Client: The target is urease accessory protein UreG from Mycolicibacterium vanbaalenii.

Target sequence: MPPHFLDGQPHGHTDRPRRVRQPGEPLRIGVGGPVGSGKTALVAALCRQLRDELSLAVLTNDIYTTEDADFLRRHAVLPDDRIAAVQTGGCPHTAIRDDITANLDAIDDLIAGHDDLDLILVESGGDNLTATFSSGLVDVQIFVIDVAGGDKVPRKGGPGVTFSDLLVVNKTDLAPLVGADLEVMRRDAAAVRGDRPFELISLAVDPAATPVLSWVREQLRVAQAV

Starting binder: HYNLLGINADDYGYDEISLDTIRAFARRLDAADDDELSDDEIDEVMREITYVLRNLLVLLRASDEGSDERREIERRLAELGARFRRLRARRQ

This is the structural model for those sequences.
């Protein structure tokens, strides 16, 4: 196992070694993005669409309560023992990036409790366009923004917008009301992301999150072929 | 996160709120002076407006054409959209 170098050193920025997924281990997909983008609704949609075809669990990162986990349980997206929560306190970004121990422990518990787990969705907490998941915690990550932040958000870039494995721009049906130009957002996302995929969606119009669901199925197919 | 004008605009985003709740929000928003809001307060109000706009679109789809309710929903969509764009312009 390669050594894990110190993150956050003043003169060096060291990425954690990318996690090497072993055969039979569940795929871990991070779902991040600012508050209000629809992260939890996207997680719920994916659970509803996938729960009858594979074994999955969800891990939420809630600041002070278990509010996101309670939402998922209330909407009956999965059995309760497949929904876990980490309470992060005031440092939710640290929990998924700099000190991932609580999340790793929760993942270990989920894996131990379910012999045939295929997929774990890890939802971030907090409200920050710069926070992303450590590559030691997840295999791939989705970053969710919406049109309400304006059509310049993709152009500004940032780690989640630029380097996530999938960028999701949600709430596209609100674009005319909030004065966001979807073609500008599409052009700018393509420019900053290169070949990295992105999808413009509305969970209100397409509750199944069809393009995201297709992407998740492809990630599962690739993970199984390795 | 704080609901400054009475709307909890978290990542659930799509839970339905009533037209009466929207009317109360609109009254509080009308009393607010954009010039007196901090950057963080503007961001919170923008999140609350976005959540209300979503609910108005759901209500619009369910409303009868030509009804007084539909006309109110359409008016509120236009007014809140315009207010949202002004607030975003102040943040940019």
């Amino acid at each position: 196992m390669p050594p894990h170098f110190l993150d956050g050193q003043p003169h060096g920025h060291t990425d954690r070694p990318r996690r090497v997924r072993q055969p039979g281990e569940p795929l871990r997909i991070g779902v991040g993005g600012p508050v209000g983008s629809g992260k939890t609704a996207l997680v719920a949609a994916l659970c509803r669409q996938l729960r009858d075809e594979l074994s999955l669990a969800v891990l939420t990162n809630d600041i002070y309560t278990t509010e996101d986990a309670d939402f998922l349980r209330r909407h009956a997206v999965l059995p309760d023992d497949r929904i876990a929560a980490v309470q992060t306190g005031g440092c939710p970004h640290t929990a998924i990036r700099d000190d991932i121990t609580a999340n790793l422990d929760a993942i270990d518990d989920l894996i131990a409790g379910h012999d045939d787990l295929d997929l774990i969705l890890v939802e971030s907490g907090g409200d920050n366009l710069t926070a992303t998941f450590s590559s030691g915690l997840v295999d791939v990550q989705i970053f969710v923004i919406d049109v309400a932040g304006g059509d310049k958000v993709p152009r500004k870039g940032g780690p989640g917008v630029t380097f996530s494995d999938l960028l999701v721009v949600n709430k596209t049906d609100l674009a005319p009301l909030v004065g966001a130009d979807l073609e500008v957002m599409r052009r700018d996302a393509a420019a900053v992301r290169g070949d990295r995929p992105f999808e413009l969606i509305s969970l209100a119009v397409d509750p199944a999150a069809t393009p995201v669901l297709s992407w998740v199925r492809e990630q599962l197919r690739v993970a199984q072929a390795v | 996160h704080y609901n400054l004008l009475g709307i909890n605009a978290d990542d659930y985003g799509y839970d339905e709120i009533s037209l009466d709740t929207i009317r109360a929000f609109a009254r509080r928003l009308d009393a607010a002076d954009d010039d007196e809001l901090s950057d963080d307060e503007i961001d919170e109000v923008m999140r609350e407006i976005t959540y209300v706009l979503r609910n108005l679109l759901v209500l619009l789809r369910a409303s009868d054409e030509g009804s007084d309710e539909r006309r109110e929903i359409e008016r509120r969509l236009a007014e809140l959209g315009a207010r949202f764009r002004r607030l975003r312009a102040r943040r940019q």

Consultant: All structures here are models, and the effects on binding are estimates that no experiment has tested.

Client: What does D11Q+F84W do to the starting binder, our first template?

Consultant: Computed binding goes down sharply, and no reliable pose emerges. In the template, binder D11 forms a salt bridge with target K39, and binder F84 packs against target A148 and V178. Lost charge or added bulk could be responsible.

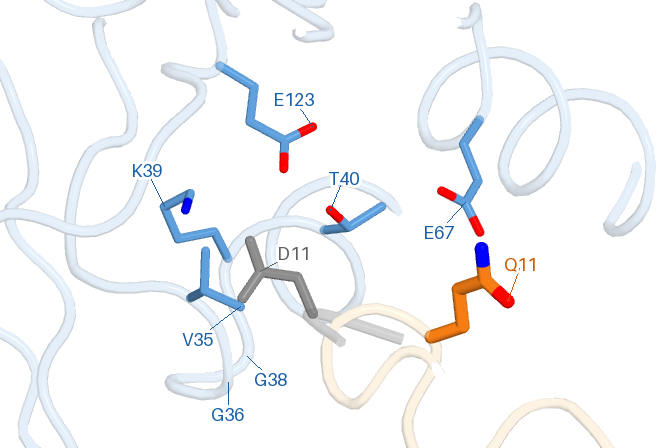
D11Q overlaid on the template's pose near target V35, G36 and K39, with the old side chain gray, the new one orange and target residues blue. In every panel, a dashed line is a polar contact in that particular model; the discussion ignores those that don't recur across predictions.

Client: What about D11H+Y12V?

Consultant: Computed binding goes down. Binder H11 gives up target K39 for E67, D68 and F71. Binder Y12 lay against target T40, D68 and F71, whereas valine meets only K171, so the loop seems to rearrange unprofitably.

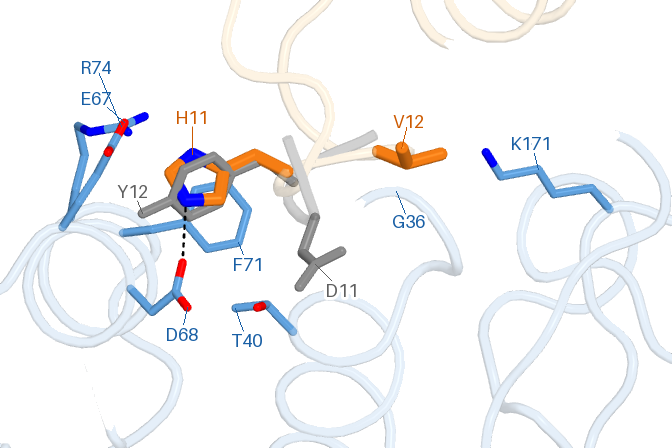
D11H+Y12V near target E67, D68, F71 and K171.

Client: And L57W+R88K?

Consultant: This mutant's computed binding goes far down, with no dependable pose. Binder L57 rested on target L174 and L177, where tryptophan may be too large. Lysine may also miss the hydrogen bonds from binder R88 to the target backbone at V178 and G179.

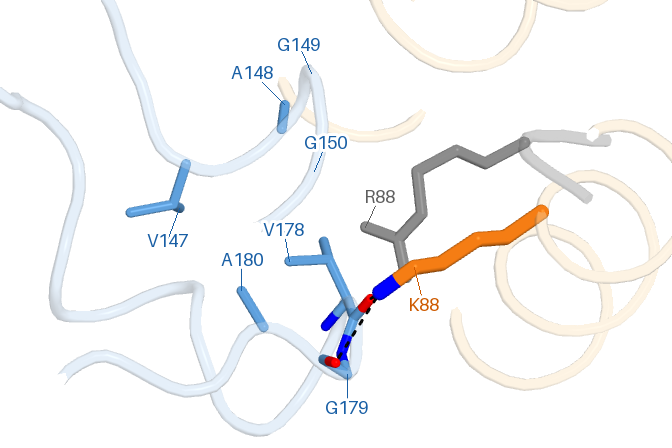
R88K near target G150, V178 and G179.

Client: How does Y12A+R88Y fare?

Consultant: It brings computed binding down. Alanine keeps none of binder Y12's contacts, and neighboring D11 slips off target V35 and G36. Binder Y88 still touches target G150 but lacks arginine's backbone hydrogen bonds.

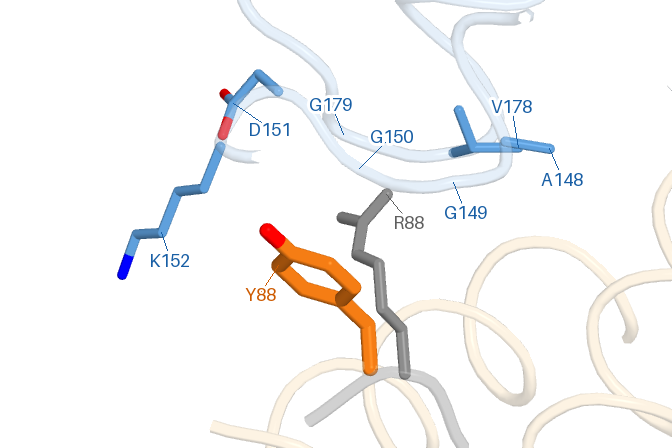
R88Y near target G150, V178 and G179.

Client: What happens with D10N+L77I?

Consultant: Down goes computed binding, for no obvious local reason. Binder position 10 has no steady contact either way, and I77 meets target L177 as leucine did. Binder L57 does lose target L174, perhaps through a subtle packing change.

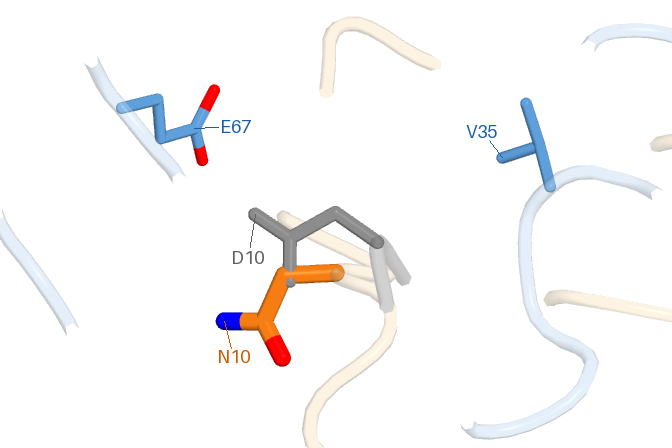
D10N near target V35 and E67.

Client: And D15N+R88A?

Consultant: Computed binding holds about steady. Binder D15 only grazed the target, and alanine removes R88's hold on target G150, V178 and G179. That hold therefore looks dispensable.

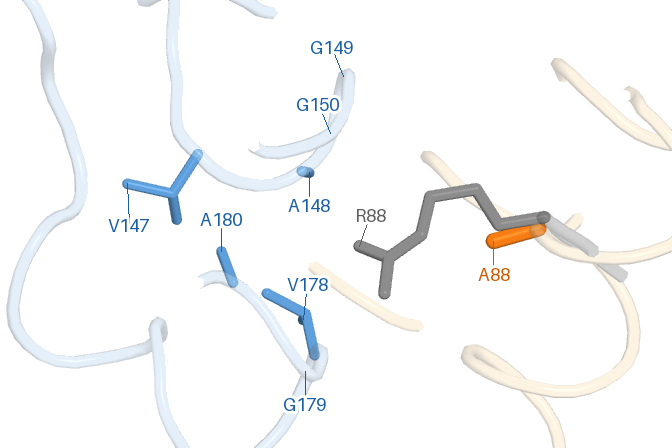
R88A near target G150, V178 and G179.

Client: What comes of H1M+F84W?

Consultant: Computed binding goes down steeply, leaving no trustworthy pose. Binder H1 had no steady contact, and both mutants containing W84 behave alike. I suspect tryptophan fits poorly against target A148 and V178.

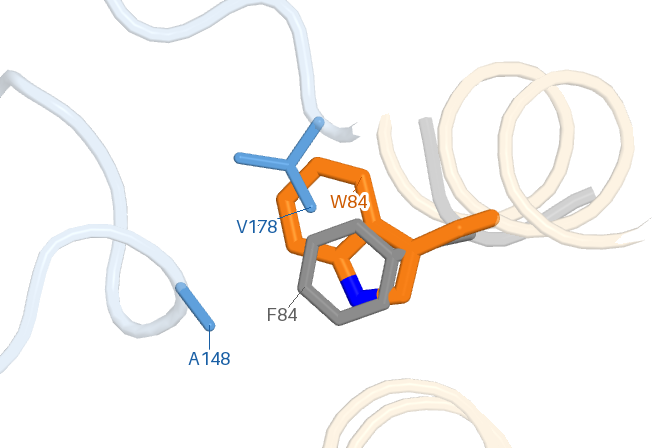
F84W near target A148 and V178.

Client: How about D15F+R54N?

Consultant: The pair sends computed binding down. Binder F15 finds no lasting partner, and the shorter N54 loses arginine's packing on target A204, merely brushing K171 and L174. Binder D11 also loses its salt bridge to target K39.

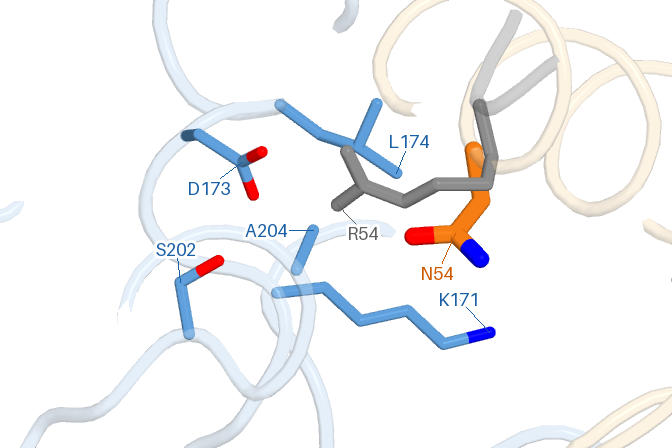
R54N near target K171, L174 and A204.

Client: What does Y12N+Q92D give?

Consultant: Computed binding goes up, and this becomes the template. Binder N12 trades tyrosine's contacts around target D68 and F71 for packing on G38 and a hydrogen bond to T40. Binder D15 settles onto target F71, although D11 loses K39. A small polar side chain plausibly suits this glycine-rich target loop. Binder position 92 has no steady contact before or after, but a contribution cannot be excluded.

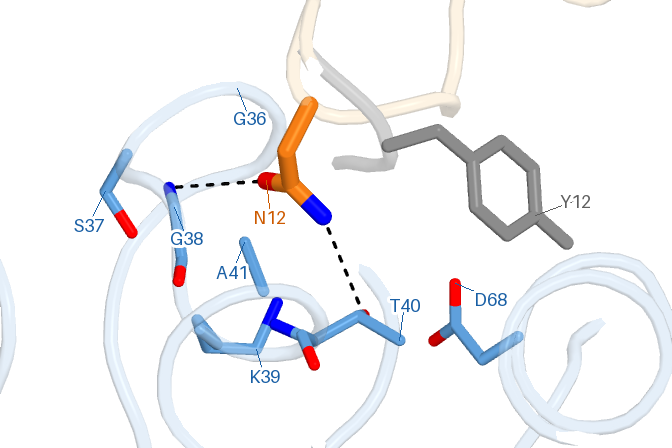
Y12N near target G38, T40 and D68.

Client: On that template, what about L77W+F84Y?

Consultant: Computed binding goes a long way down, and the pose is uncertain. Binder L77 just grazed target L177, while F84 packed on target A148 and V178. Larger replacements may crowd the interface or the binder's own helices.

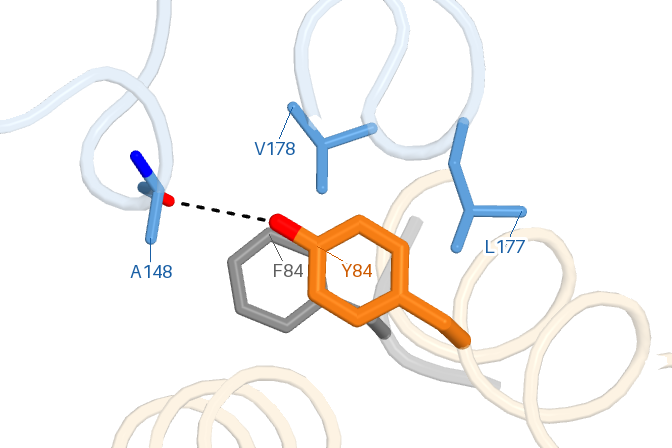
F84Y near target A148, L177 and V178.

Client: And Y14H+R47A?

Consultant: Here computed binding goes down. In this template, binder Y14 touches target A41, F71 and L203 and hydrogen-bonds to N170. Histidine keeps only F71, probably for lack of reach. Alanine also removes binder R47's contact with target V35.

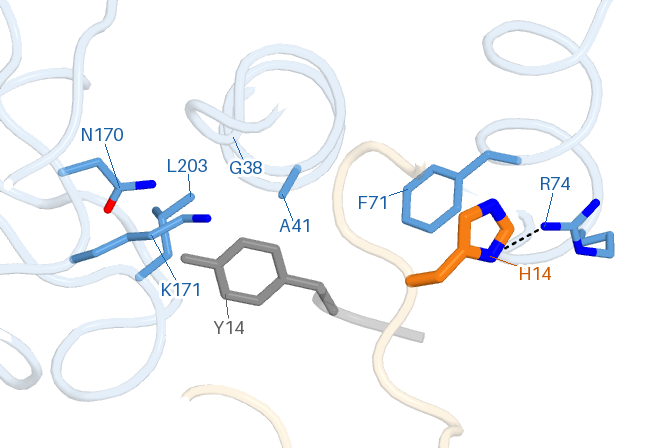
Y14H near target A41, F71, N170 and L203.

Client: What is the result of D15N+L53N?

Consultant: A large step down in computed binding, with no reliable pose. Asparagine is a poor chemical match for target L177, where binder L53 packed. D15N was tolerated earlier, but binder D15 now has a salt bridge to target R74 and a hydrogen bond to H75, so either mutation could matter.

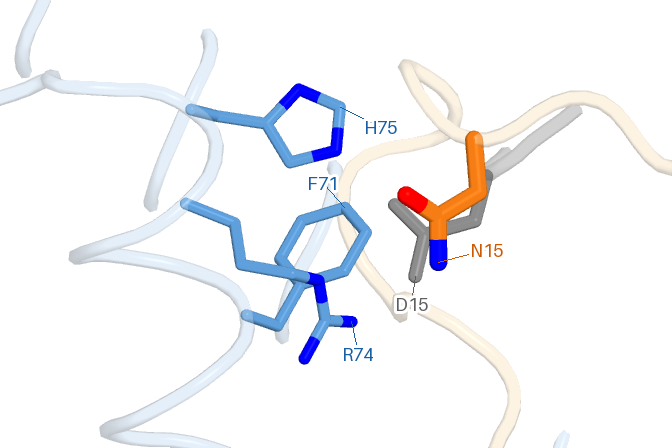
D15N overlaid on the template's pose near target F71, R74 and H75.

Client: How does F84L+R85L do?

Consultant: It takes computed binding far down, and the binder shifts. Binder L84 keeps target V178 but loses A148. Leucine at 85 cannot supply arginine's hydrogen bond to the backbone of target L177. Hydrophobicity alone seems insufficient here.

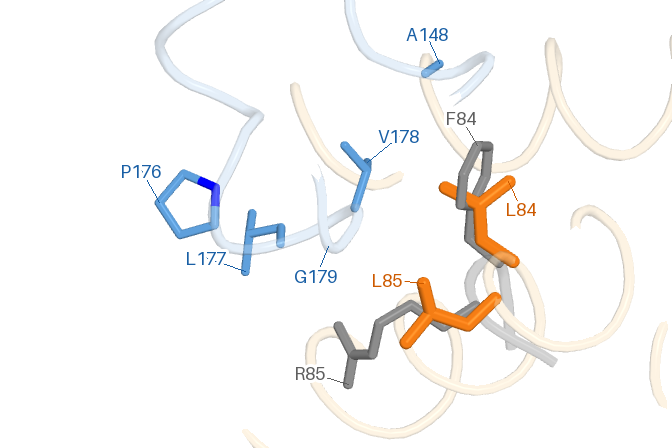
F84L+R85L near target A148, L177 and V178.

Client: And L53A+L57V?

Consultant: Computed binding goes down heavily, again with a shifted pose. Binder A53 still touches target L177, but V57 leaves it, and binder Y14 loses target N170 and L203. The leucines' length may help set the binder's position.

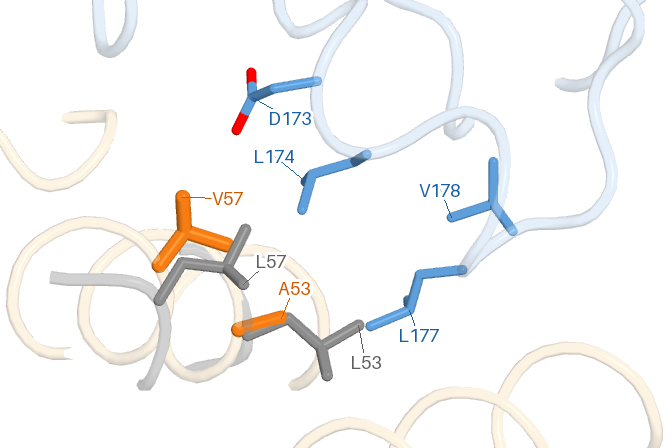
L53A+L57V near target L174 and L177.

Client: What about Y14V+T50Q?

Consultant: On balance, computed binding goes down. Binder Q50 keeps target A148, adds L174 and hydrogen-bonds to K171, but V14 loses all of tyrosine's contacts. As with histidine, the smaller residue at 14 seems costly.

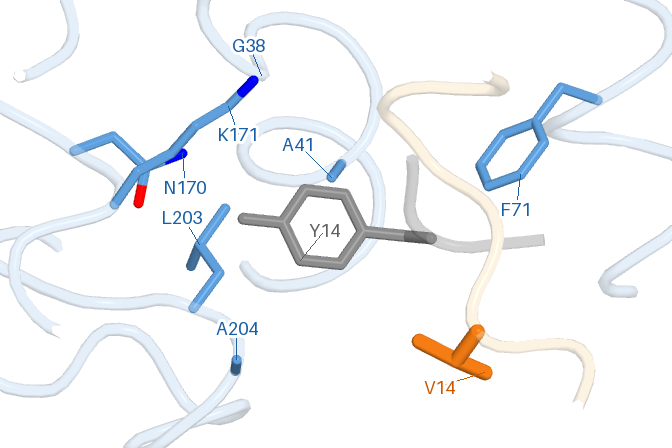
Y14V near target A41, F71, N170 and L203.

Client: What happens with T50A+R54Y?

Consultant: Computed binding goes up, making this the new template. Binder R54 scarcely reached target L174 and A204. Tyrosine packs against both and K171, and hydrogen-bonds to S202 and the backbone of L203 and A204. A ring with a polar tip appears to suit this mixed surface. Binder A50 has less contact with target A148 than threonine had and might make room, though the two effects cannot be separated.

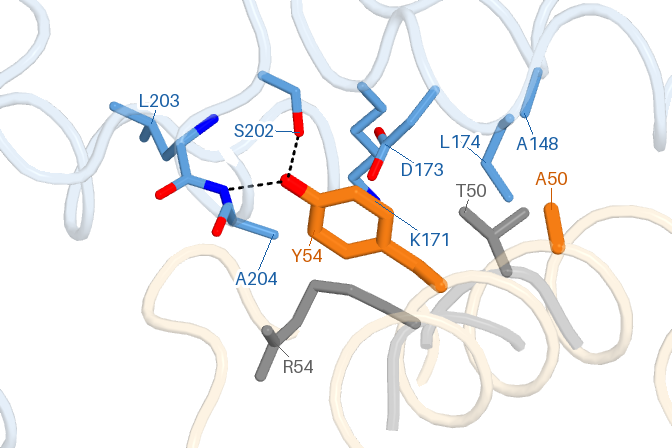
T50A+R54Y near target A148, K171, L174, S202, L203 and A204.

Client: From there, what does R61K+F84Y do?

Consultant: It drives computed binding far down. Binder K61 loses arginine's salt bridge to target D173 despite having the same charge. Binder Y84 keeps target V178 and gains a hydrogen bond to the A148 backbone, yet binder D10 and N12 lose backbone bonds to target G36 and T40. The contacts do not show which mutation causes that.

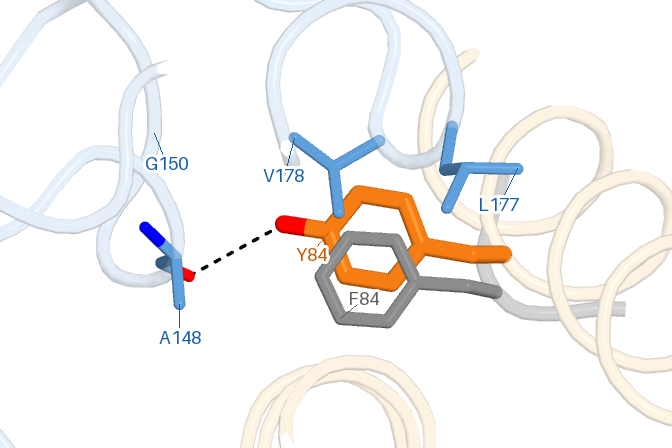
F84Y near target A148 and V178.

Client: And D11Q+R75A?

Consultant: Computed binding is essentially unchanged, so the template stays. Binder D11 hardly touched target G36, while glutamine reaches T40, D68 and F71. Binder D10 loses target V35 and G36, perhaps offsetting that gain. Binder position 75 has no steady contact either way.

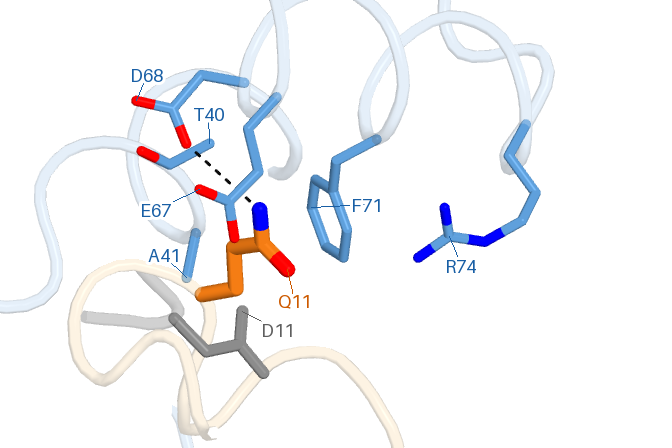
D11Q near target T40, D68 and F71, with the old binder overlaid on the new pose.

Client: Which design is best overall?

Consultant: The one carrying Y12N+T50A+R54Y+Q92D. Its computed binding is far above the starting binder's, and its interface is confidently predicted.

Final binder: HYNLLGINADDNGYDEISLDTIRAFARRLDAADDDELSDDEIDEVMREIAYVLYNLLVLLRASDEGSDERREIERRLAELGARFRRLRARRD

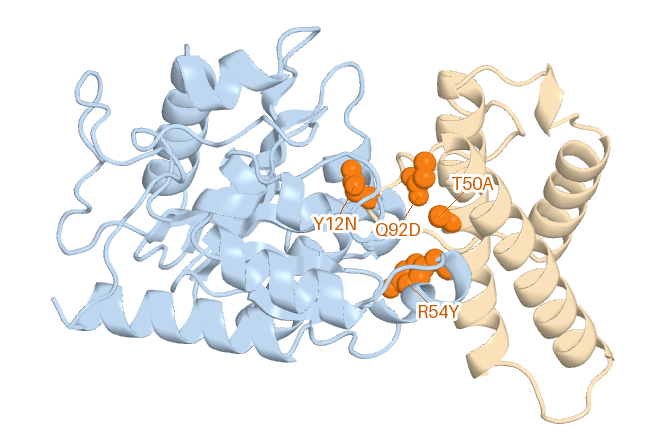
The final complex, with the target pale blue, the binder pale orange and the changed side chains as orange spheres.

Client: So what does this target want from a binder?

Consultant: The predictions favor a grip on two regions, though paired mutations make each position's role an inference. In the first, a binder loop follows target V35 to A41. It favors a small hydrogen-bonding asparagine at binder 12, tyrosine at 14 against target A41 and L203, and aspartate at 15 facing target R74 and H75.

In the second, binder helices cover target K171 to G179. They favor leucines at binder 53, 57 and 77 around target L177, phenylalanine at 84 on target V178, and tyrosine at 54 reaching target S202 to A204. Arginines at binder 61 and 85 engage target D173 and the L177 backbone. Binder positions 11, 75 and 88 look more forgiving, depending on the replacement and the template.

The predictions argue against shrinking binder Y14, changing the size or polarity of those leucines, or replacing F84, since every mutant altered at 84 has far lower computed binding.